# Side-chain requirements of a minibinder against Moritella CyaY

The binder studied here covers the exposed β-sheet of the iron-sulfur cluster assembly protein CyaY from Moritella, a surface on which aliphatic and aromatic side chains lie among polar and charged ones. It is a 78-residue minibinder that starts with two helices laid against this sheet. All structures and binding effects described here are computed predictions, not experimental measurements.

Target sequence: MTDSEFHQQVDELLISFEEIIDDSDVELDYENSNSILTLYCRDGSQIILNKQTPLHQIWVATKTNGHHFELIHDVWVDNRTQQVLSAVLTDAVKNQGGENVSF

Starting binder sequence: QHVRLRGVKLSEEKRQLIAEMRNLFQPITDALAVLRKRVKDSGSFSEEEKEKLYDLLDRLYGMAAGIYMGFTAIVRAN

Backbone model:
Amino acid sequence: MTDSEFHQQVDELLISFEEIIDDSDVELDYENSNSILTLYCRDGSQIILNKQTPLHQIWVATKTNGHHFELIHDVWVDNRTQQVLSAVLTDAVKNQGGENVSF
Amino acid sequence: QHVRLRGVKLSEEKRQLIAEMRNLFQPITDALAVLRKRVKDSGSFSEEEKEKLYDLLDRLYGMAAGIYMGFTAIVRAN
């Protein structure tokens, strides 16, 4: 995967997460600033997603953990924990404010 | 509480400077990613040593994220 392909794929993924939030009834504000996606959770905490181009990874900071996801067979997986990005994000939004959003 | 919030309002110049400080997050974490990759690819560190270095680098990421969150809070409040 080239750096250009990585950027395009991640940018499209972040937009898809924004669309999921927009299509939901949850009160979950977000901001995308220079491809840093910030979720403003109901408990006043945040979740941050940013690109790490040298590794072709998505880095995610939740209230409790940092995660590093890489693309394995079309799924973004944290190679230390084996957790899937969509599940981590879904769980973090629920844990940080009780909102149910399936990413 | 309302008086304090009004007293913290930012001029456009101050808001721009804080946004520039907030923009340091990505370059800092890019540097962390480069170093994390060098640790992963190293033949000089044992697997136990690599895990300790990952823990330290991941803590630096958490600190950078916390600082980014702090700048974001200042910008949103004003």

Each variant is built on and compared with the current lead, initially the starting design. Substitutions are always in the binder and are carried forward only when a variant becomes the lead.

## 1. Q26K

Gln26, in the first helix, packs against target Asn50 and hydrogen-bonds to it and to the backbone of Lys51. The ranking is essentially unchanged, and the starting design remains the lead. Lysine finds no stable partner, but new packing against target Pro54 and Leu55 may offset the lost bonds.

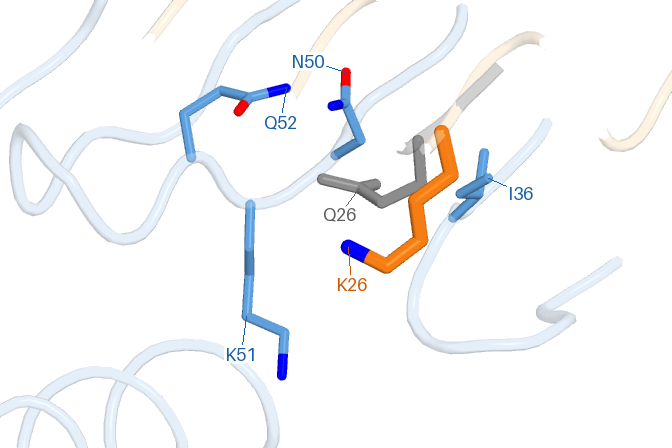
Q26K near target Asn50 and Lys51, with the old side chain in gray, the new one in orange and target residues in blue. These views use one predicted model apiece and draw its polar contacts as dashes; the text counts only contacts that most of the models share.

## 2. Y61N + R76S

In the second helix, Tyr61 lies against target Trp59, Val60, Ala61 and Gly66, hydrogen-bonding to the backbone there and to Asn50. Arg76 pairs with target Asp29 and packs on Tyr40. The variant ranks far lower and cannot be placed reliably on the target. Removing both an aromatic ring and a salt bridge plausibly explains this, though their shares are unknown.

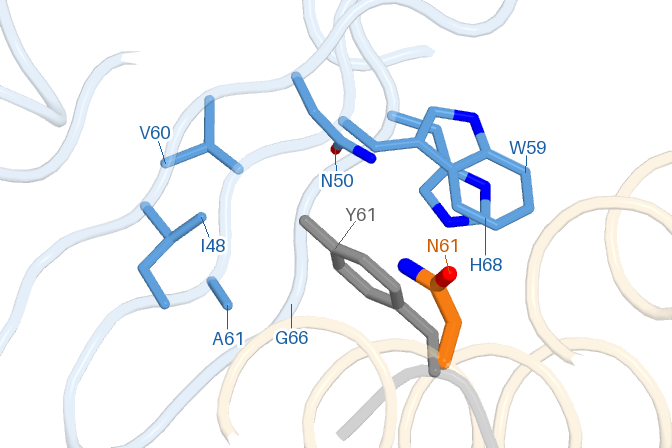
Y61N with target Asn50, Trp59, Val60 and Ala61.

## 3. A33H + A65I

Ala33 sits against target Gln52, Leu55 and Trp59, while Ala65 only grazes target Ile48 and Ala61. The calculation strongly disfavors the pair and yields no dependable binding mode. Either larger side chain may prevent its helix from settling close to the sheet.

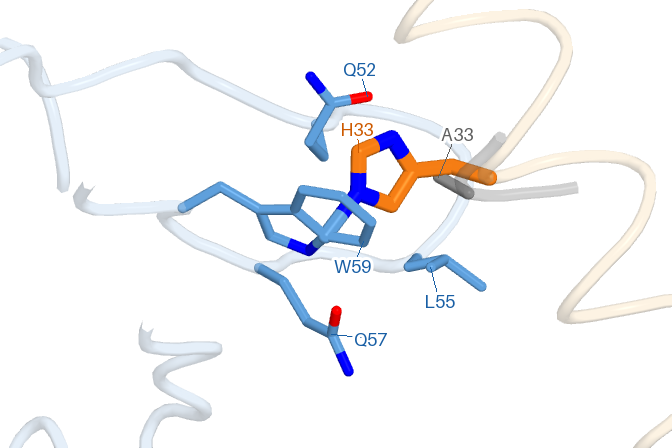
A33H with target Gln52, Leu55 and Trp59.

## 4. N23D + Y68M

Asn23 makes marginal contact with target Asn34, and Tyr68 rests on target Ile36 and Ile48. Predicted affinity increases, and this variant becomes the current lead. Asp23 hydrogen-bonds to Asn34, Met68 keeps the Ile48 contact, and the binder's N-terminus gains contacts with target Ile15, Glu31 and Ser33. The carboxylate may be a better acceptor, or flexible methionine may suit the aliphatic patch; neither is tested alone.

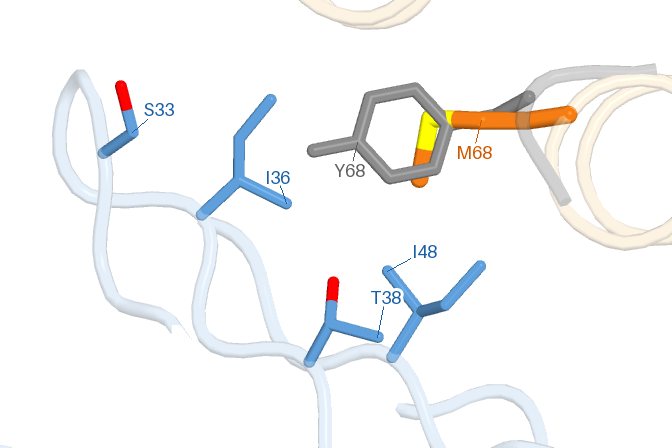
Y68M with target Ile36, Thr38 and Ile48.

## 5. L35I

Leu35 belongs to the first helix and has no persistent target contact. The variant is inferior by the score. Isoleucine makes no lasting contact either, while the distant N-terminus exchanges partners. A β-branched residue may suit the helix less well, but the contacts offer no direct explanation.

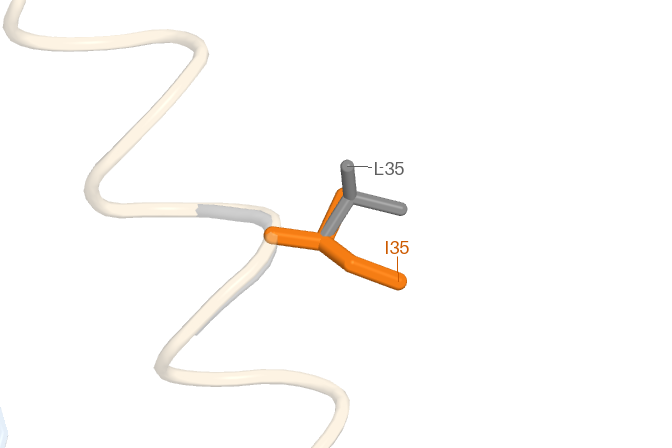
L35I, with no target residue near enough to be drawn.

## 6. L5N

Leu5, in the N-terminal loop, packs against target Asp29 and Tyr40. The substitution ranks higher and joins the lead. Asn5 merely brushes Asp29, but binder Val3 now meets target Glu31, and binder Arg4 shifts a hydrogen bond from the backbone of target Ile21 to that of Leu28. The gain may therefore reflect how the segment settles rather than any bond made by asparagine.

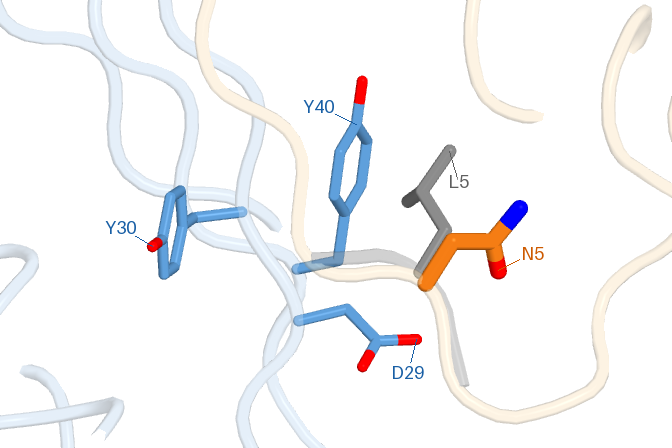
L5N with target Asp29, Tyr30 and Tyr40.

## 7. Q26K + T29S + M68Y

Gln26 contacts target Asn50 and Lys51, Thr29 hydrogen-bonds to target Asn50 and Gln52 while touching Trp59, and Met68 rests on target Ile48. Predicted affinity decreases sharply. Ser29 keeps the hydrogen bonds but loses Trp59, and Lys26 leaves Asn50 for Ile36. Tyr68 adds Ile36 packing and a bond to target Thr38, yet several N-terminal contacts disappear. The missing threonine methyl group is one possible cause among several.

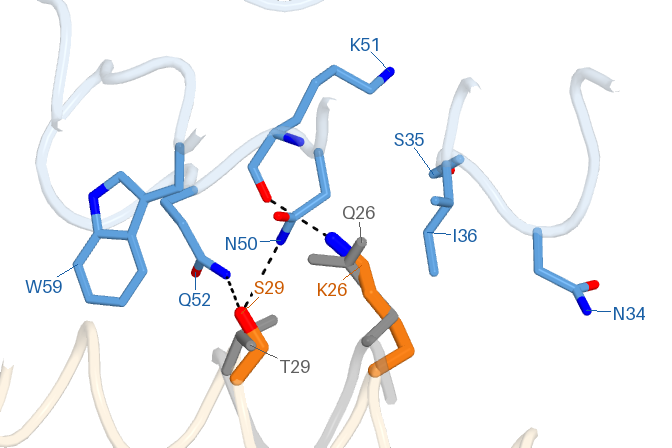
Q26K and T29S with target Ile36, Asn50, Gln52 and Trp59.

## 8. Q26K + T72V

Gln26 bonds to target Asn50 and Lys51, and Thr72, in the second helix, packs against target Tyr40 and Gln46. The combination ranks lower. Lys26 turns toward Asn34, Val72 retains only Gln46, and binder Phe25 loses target Ile48. The interface appears to loosen, though either substitution could be responsible.

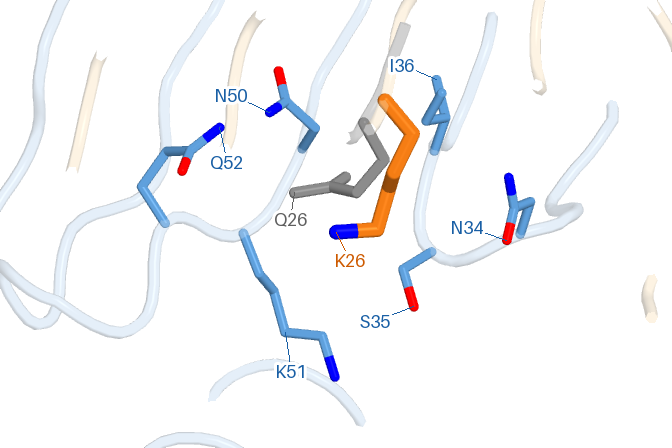
Q26K with target Asn34, Asn50 and Lys51.

## 9. Q26K

The glutamine that contacts target Asn50 and Lys51 is again replaced alone, now in a lead carrying L5N + N23D + Y68M. Here lysine is disfavored by the calculation. It packs against target Asn34 and Ile36 and keeps the Lys51 bond, but gives up Asn50, while binder Thr29 loses target Trp59. The contrast with variant 1 suggests that the cost depends on the surrounding sequence.

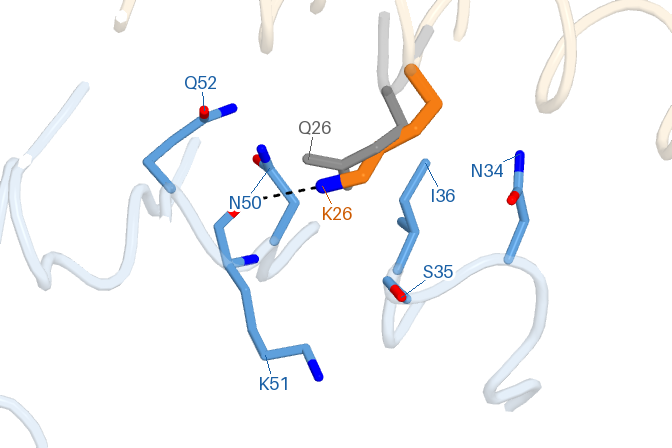
Q26K with target Asn34, Ile36, Asn50 and Lys51.

## 10. R6L + T72V

Arg6, in the loop, hydrogen-bonds through its backbone to target Asp29, and Thr72 touches target Tyr40 and Gln46. The variant is far inferior by the score. Leu6 keeps the bond and adds packing on Asp29, and Val72 retains both neighbors. These contacts do not account for the drop, although both substitutions put hydrocarbon beside polar groups.

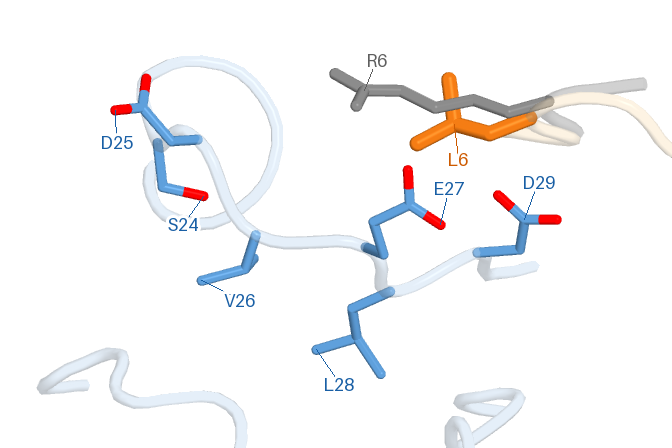
R6L with target Glu27, Leu28 and Asp29.

## 11. Q26E + R36G + M68Y

Gln26 engages target Asn50 and Lys51, and Met68 touches target Ile48. Arg36 lies against target Leu55 and His68, close to the like charge of Arg80. This variant ranks much lower. Glu26 moves to Ser35 and Ile36, Tyr68 keeps Ile48, and Gly36 scarcely reaches Leu55. Lost packing and a less stable helix may outweigh any relief of repulsion, but glycine's role is not isolated.

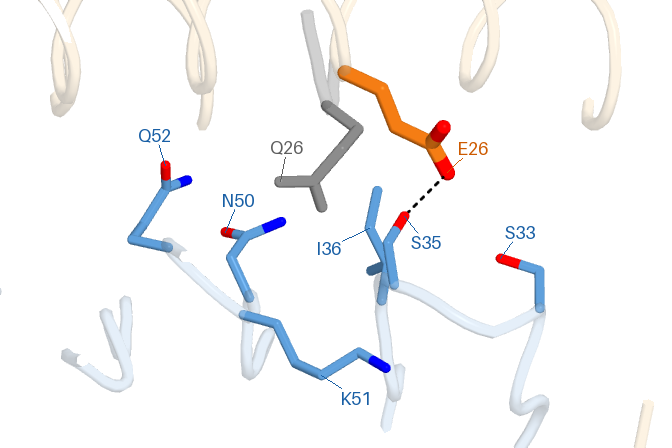
Q26E with target Ser35, Ile36 and Asn50.

## 12. T72V

Thr72, lying against target Tyr40 and Gln46, is now exchanged on its own. Predicted affinity falls steeply. Valine keeps Tyr40 but loses Gln46. Because the two side chains have nearly the same shape, the hydroxyl probably matters in this polar setting, consistent with the losses in variants 8 and 10.

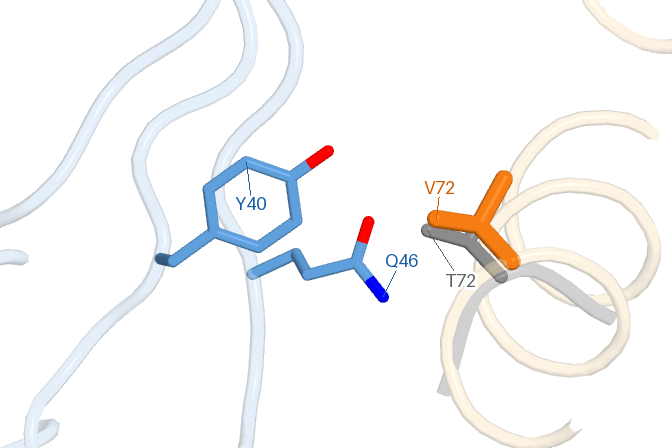
T72V with target Tyr40 and Gln46.

## 13. H2R + Y61R

His2, in the N-terminal strand, contacts target Ile15 and Glu18 and pairs with the backbone of Asn32. Tyr61 packs against target Trp59, Ala61, Gly66 and His68 and bonds to the nearby backbone. The calculation heavily disfavors the variant. Arg2 preserves the earlier partners and forms a salt bridge with Glu18, whereas Arg61 retains only Trp59. Loss of the tyrosine is thus the likelier cause.

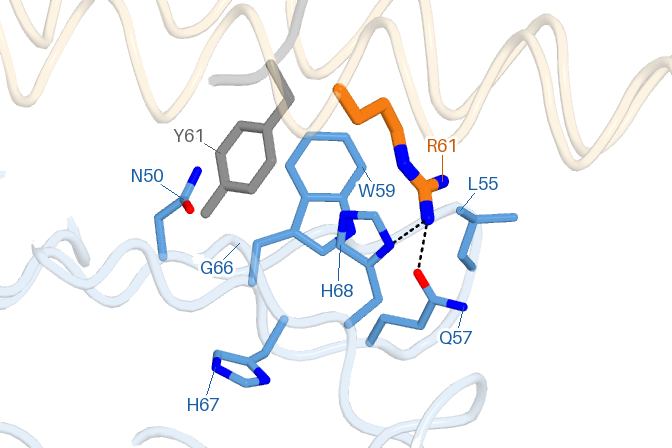
Y61R with target Trp59, Gly66 and His68.

## 14. R6A + Q26K + P27A

Arg6 makes a backbone bond to target Asp29, Gln26 contacts target Asn50 and Lys51, and Pro27, within the first helix, has no stable target partner. The variant is superior by the score and becomes the current lead. Ala6 keeps the backbone bond, Lys26 rests on Ser35, and Ala27 stays off the interface. Binder Arg22 gains hydrogen bonds to the backbone of target Glu31 and Ser33. Removing proline may regularize the helix and reposition Arg22. Lysine alone gave no gain, but the individual contributions here remain unresolved.

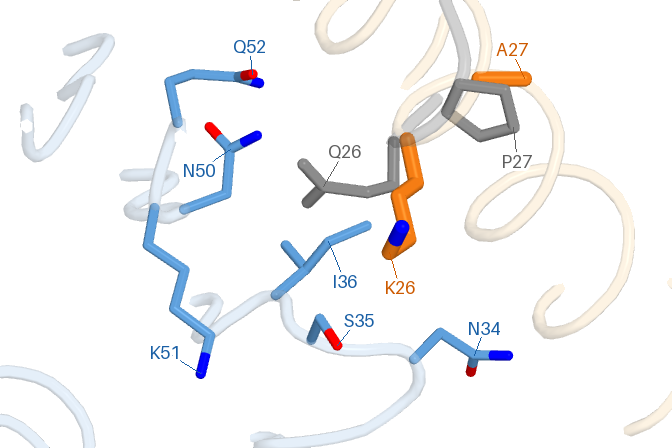
Q26K and P27A with target Ser35, Asn50 and Lys51.

## 15. Y61I

Tyr61 packs against target Trp59 and His68 and hydrogen-bonds to the backbone of Val60 and Ala61. The variant ranks far lower, with no reliable docked arrangement. This isolated change suggests that hydrophobicity is insufficient: like asparagine and arginine, isoleucine cannot supply a flat ring tipped with a hydroxyl.

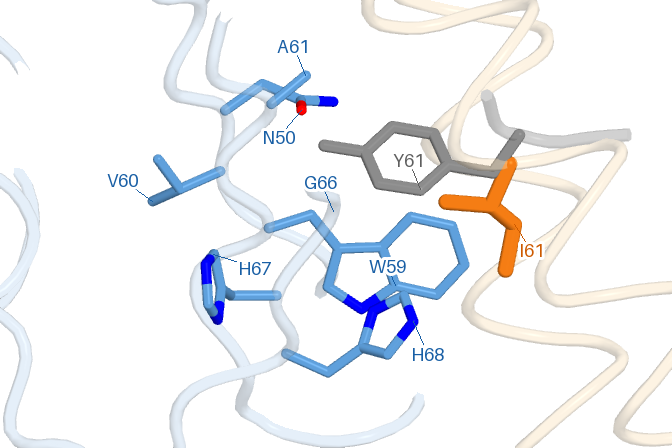
Y61I laid onto the earlier design's pose, with target Trp59, Val60, Ala61 and His68.

## 16. K37M

Lys37, in the first helix, lies against target Pro54 and Leu55. Predicted affinity decreases markedly. Methionine preserves both contacts, but binder Ala6 loses its bond to target Asp29 and binder Arg22 loses some contact with target Glu31. Local packing does not explain the result; the positive charge may help against this acidic target.

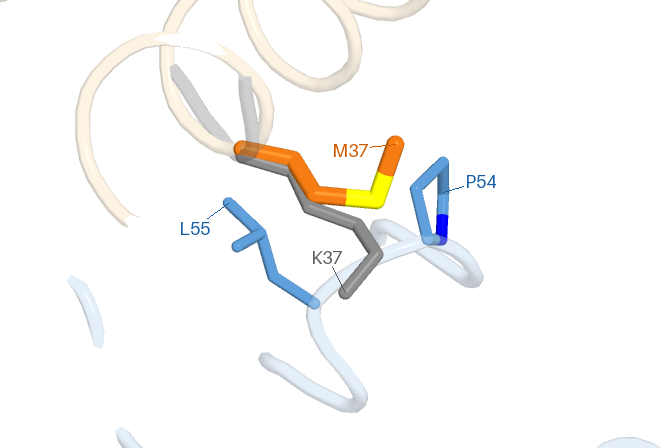
K37M with target Pro54 and Leu55.

## 17. N5L + L32I + V39I

Asn5 lightly touches target Asp29 and Tyr30, Leu32 packs against target Trp59, and Val39 has no lasting target contact. The score is about level, so the lead is retained. Leu5 regains Tyr40, Ile32 keeps Trp59, and Ile39 remains off the interface. Either each change is tolerated in this background or their effects cancel.

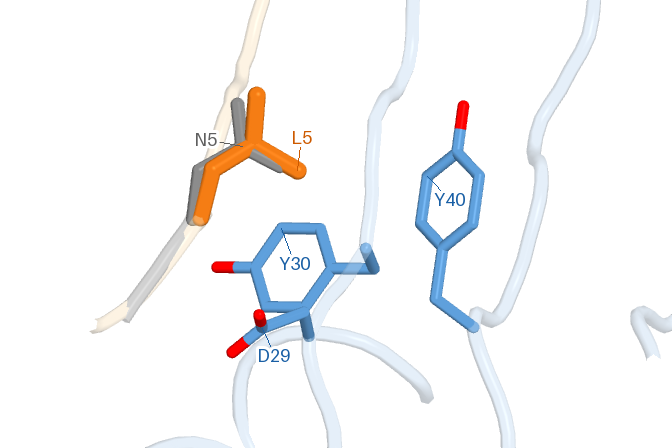
N5L with target Asp29, Tyr30 and Tyr40.

## The resulting design and what the target requires

The best design is variant 14, which carries L5N + R6A + N23D + Q26K + P27A + Y68M. It ranks far above the starting design, and its interface is predicted with confidence.

Final binder sequence: QHVRNAGVKLSEEKRQLIAEMRDLFKAITDALAVLRKRVKDSGSFSEEEKEKLYDLLDRLYGMAAGIMMGFTAIVRAN

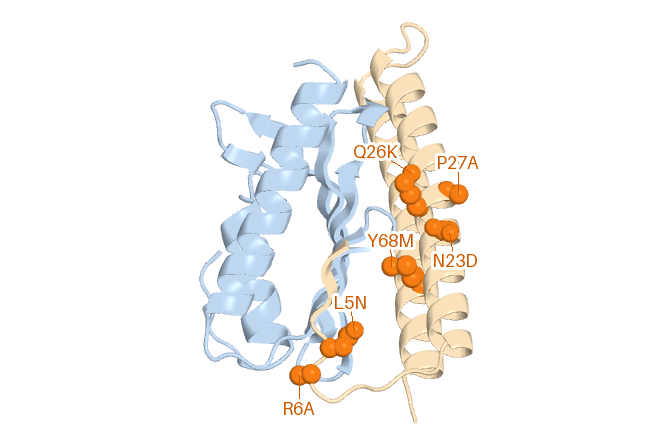
The final complex, with the target in pale blue, the binder in pale orange and side chains that differ from the start as orange spheres.

The predictions favor a binder that covers target Trp59 closely and meets the surrounding polar groups with polar side chains. Single substitutions give the clearest support to Tyr61 beside Trp59, Lys37 over Pro54 and Leu55, and Thr72, which hydrogen-bonds to Gln46 in the final model. Leucine is also preferred to isoleucine at binder position 35.

Combined substitutions give weaker support to small residues at binder positions 33 and 65, Thr29 beside target Asn50 and Gln52, Arg36 over target Leu55, Met68 on target Ile36 and Ile48, Asp23 facing target Asn34, and alanine at position 27. Positions 5 and 26 depend on context. Untested but prominent in the model are the binder's N-terminal backbone pairing with target Tyr30 and Asn32, the salt bridge from binder Arg22 to target Glu31, and the acidic binder residues Glu51, Asp55 and Asp58 around target Arg80.

The calculations argue against replacing the tyrosine at position 61, adding bulk at the close-fitting alanines, and trading the hydroxyl of Thr72 or the charge of Lys37 for a nonpolar group, even where the modelled packing survives.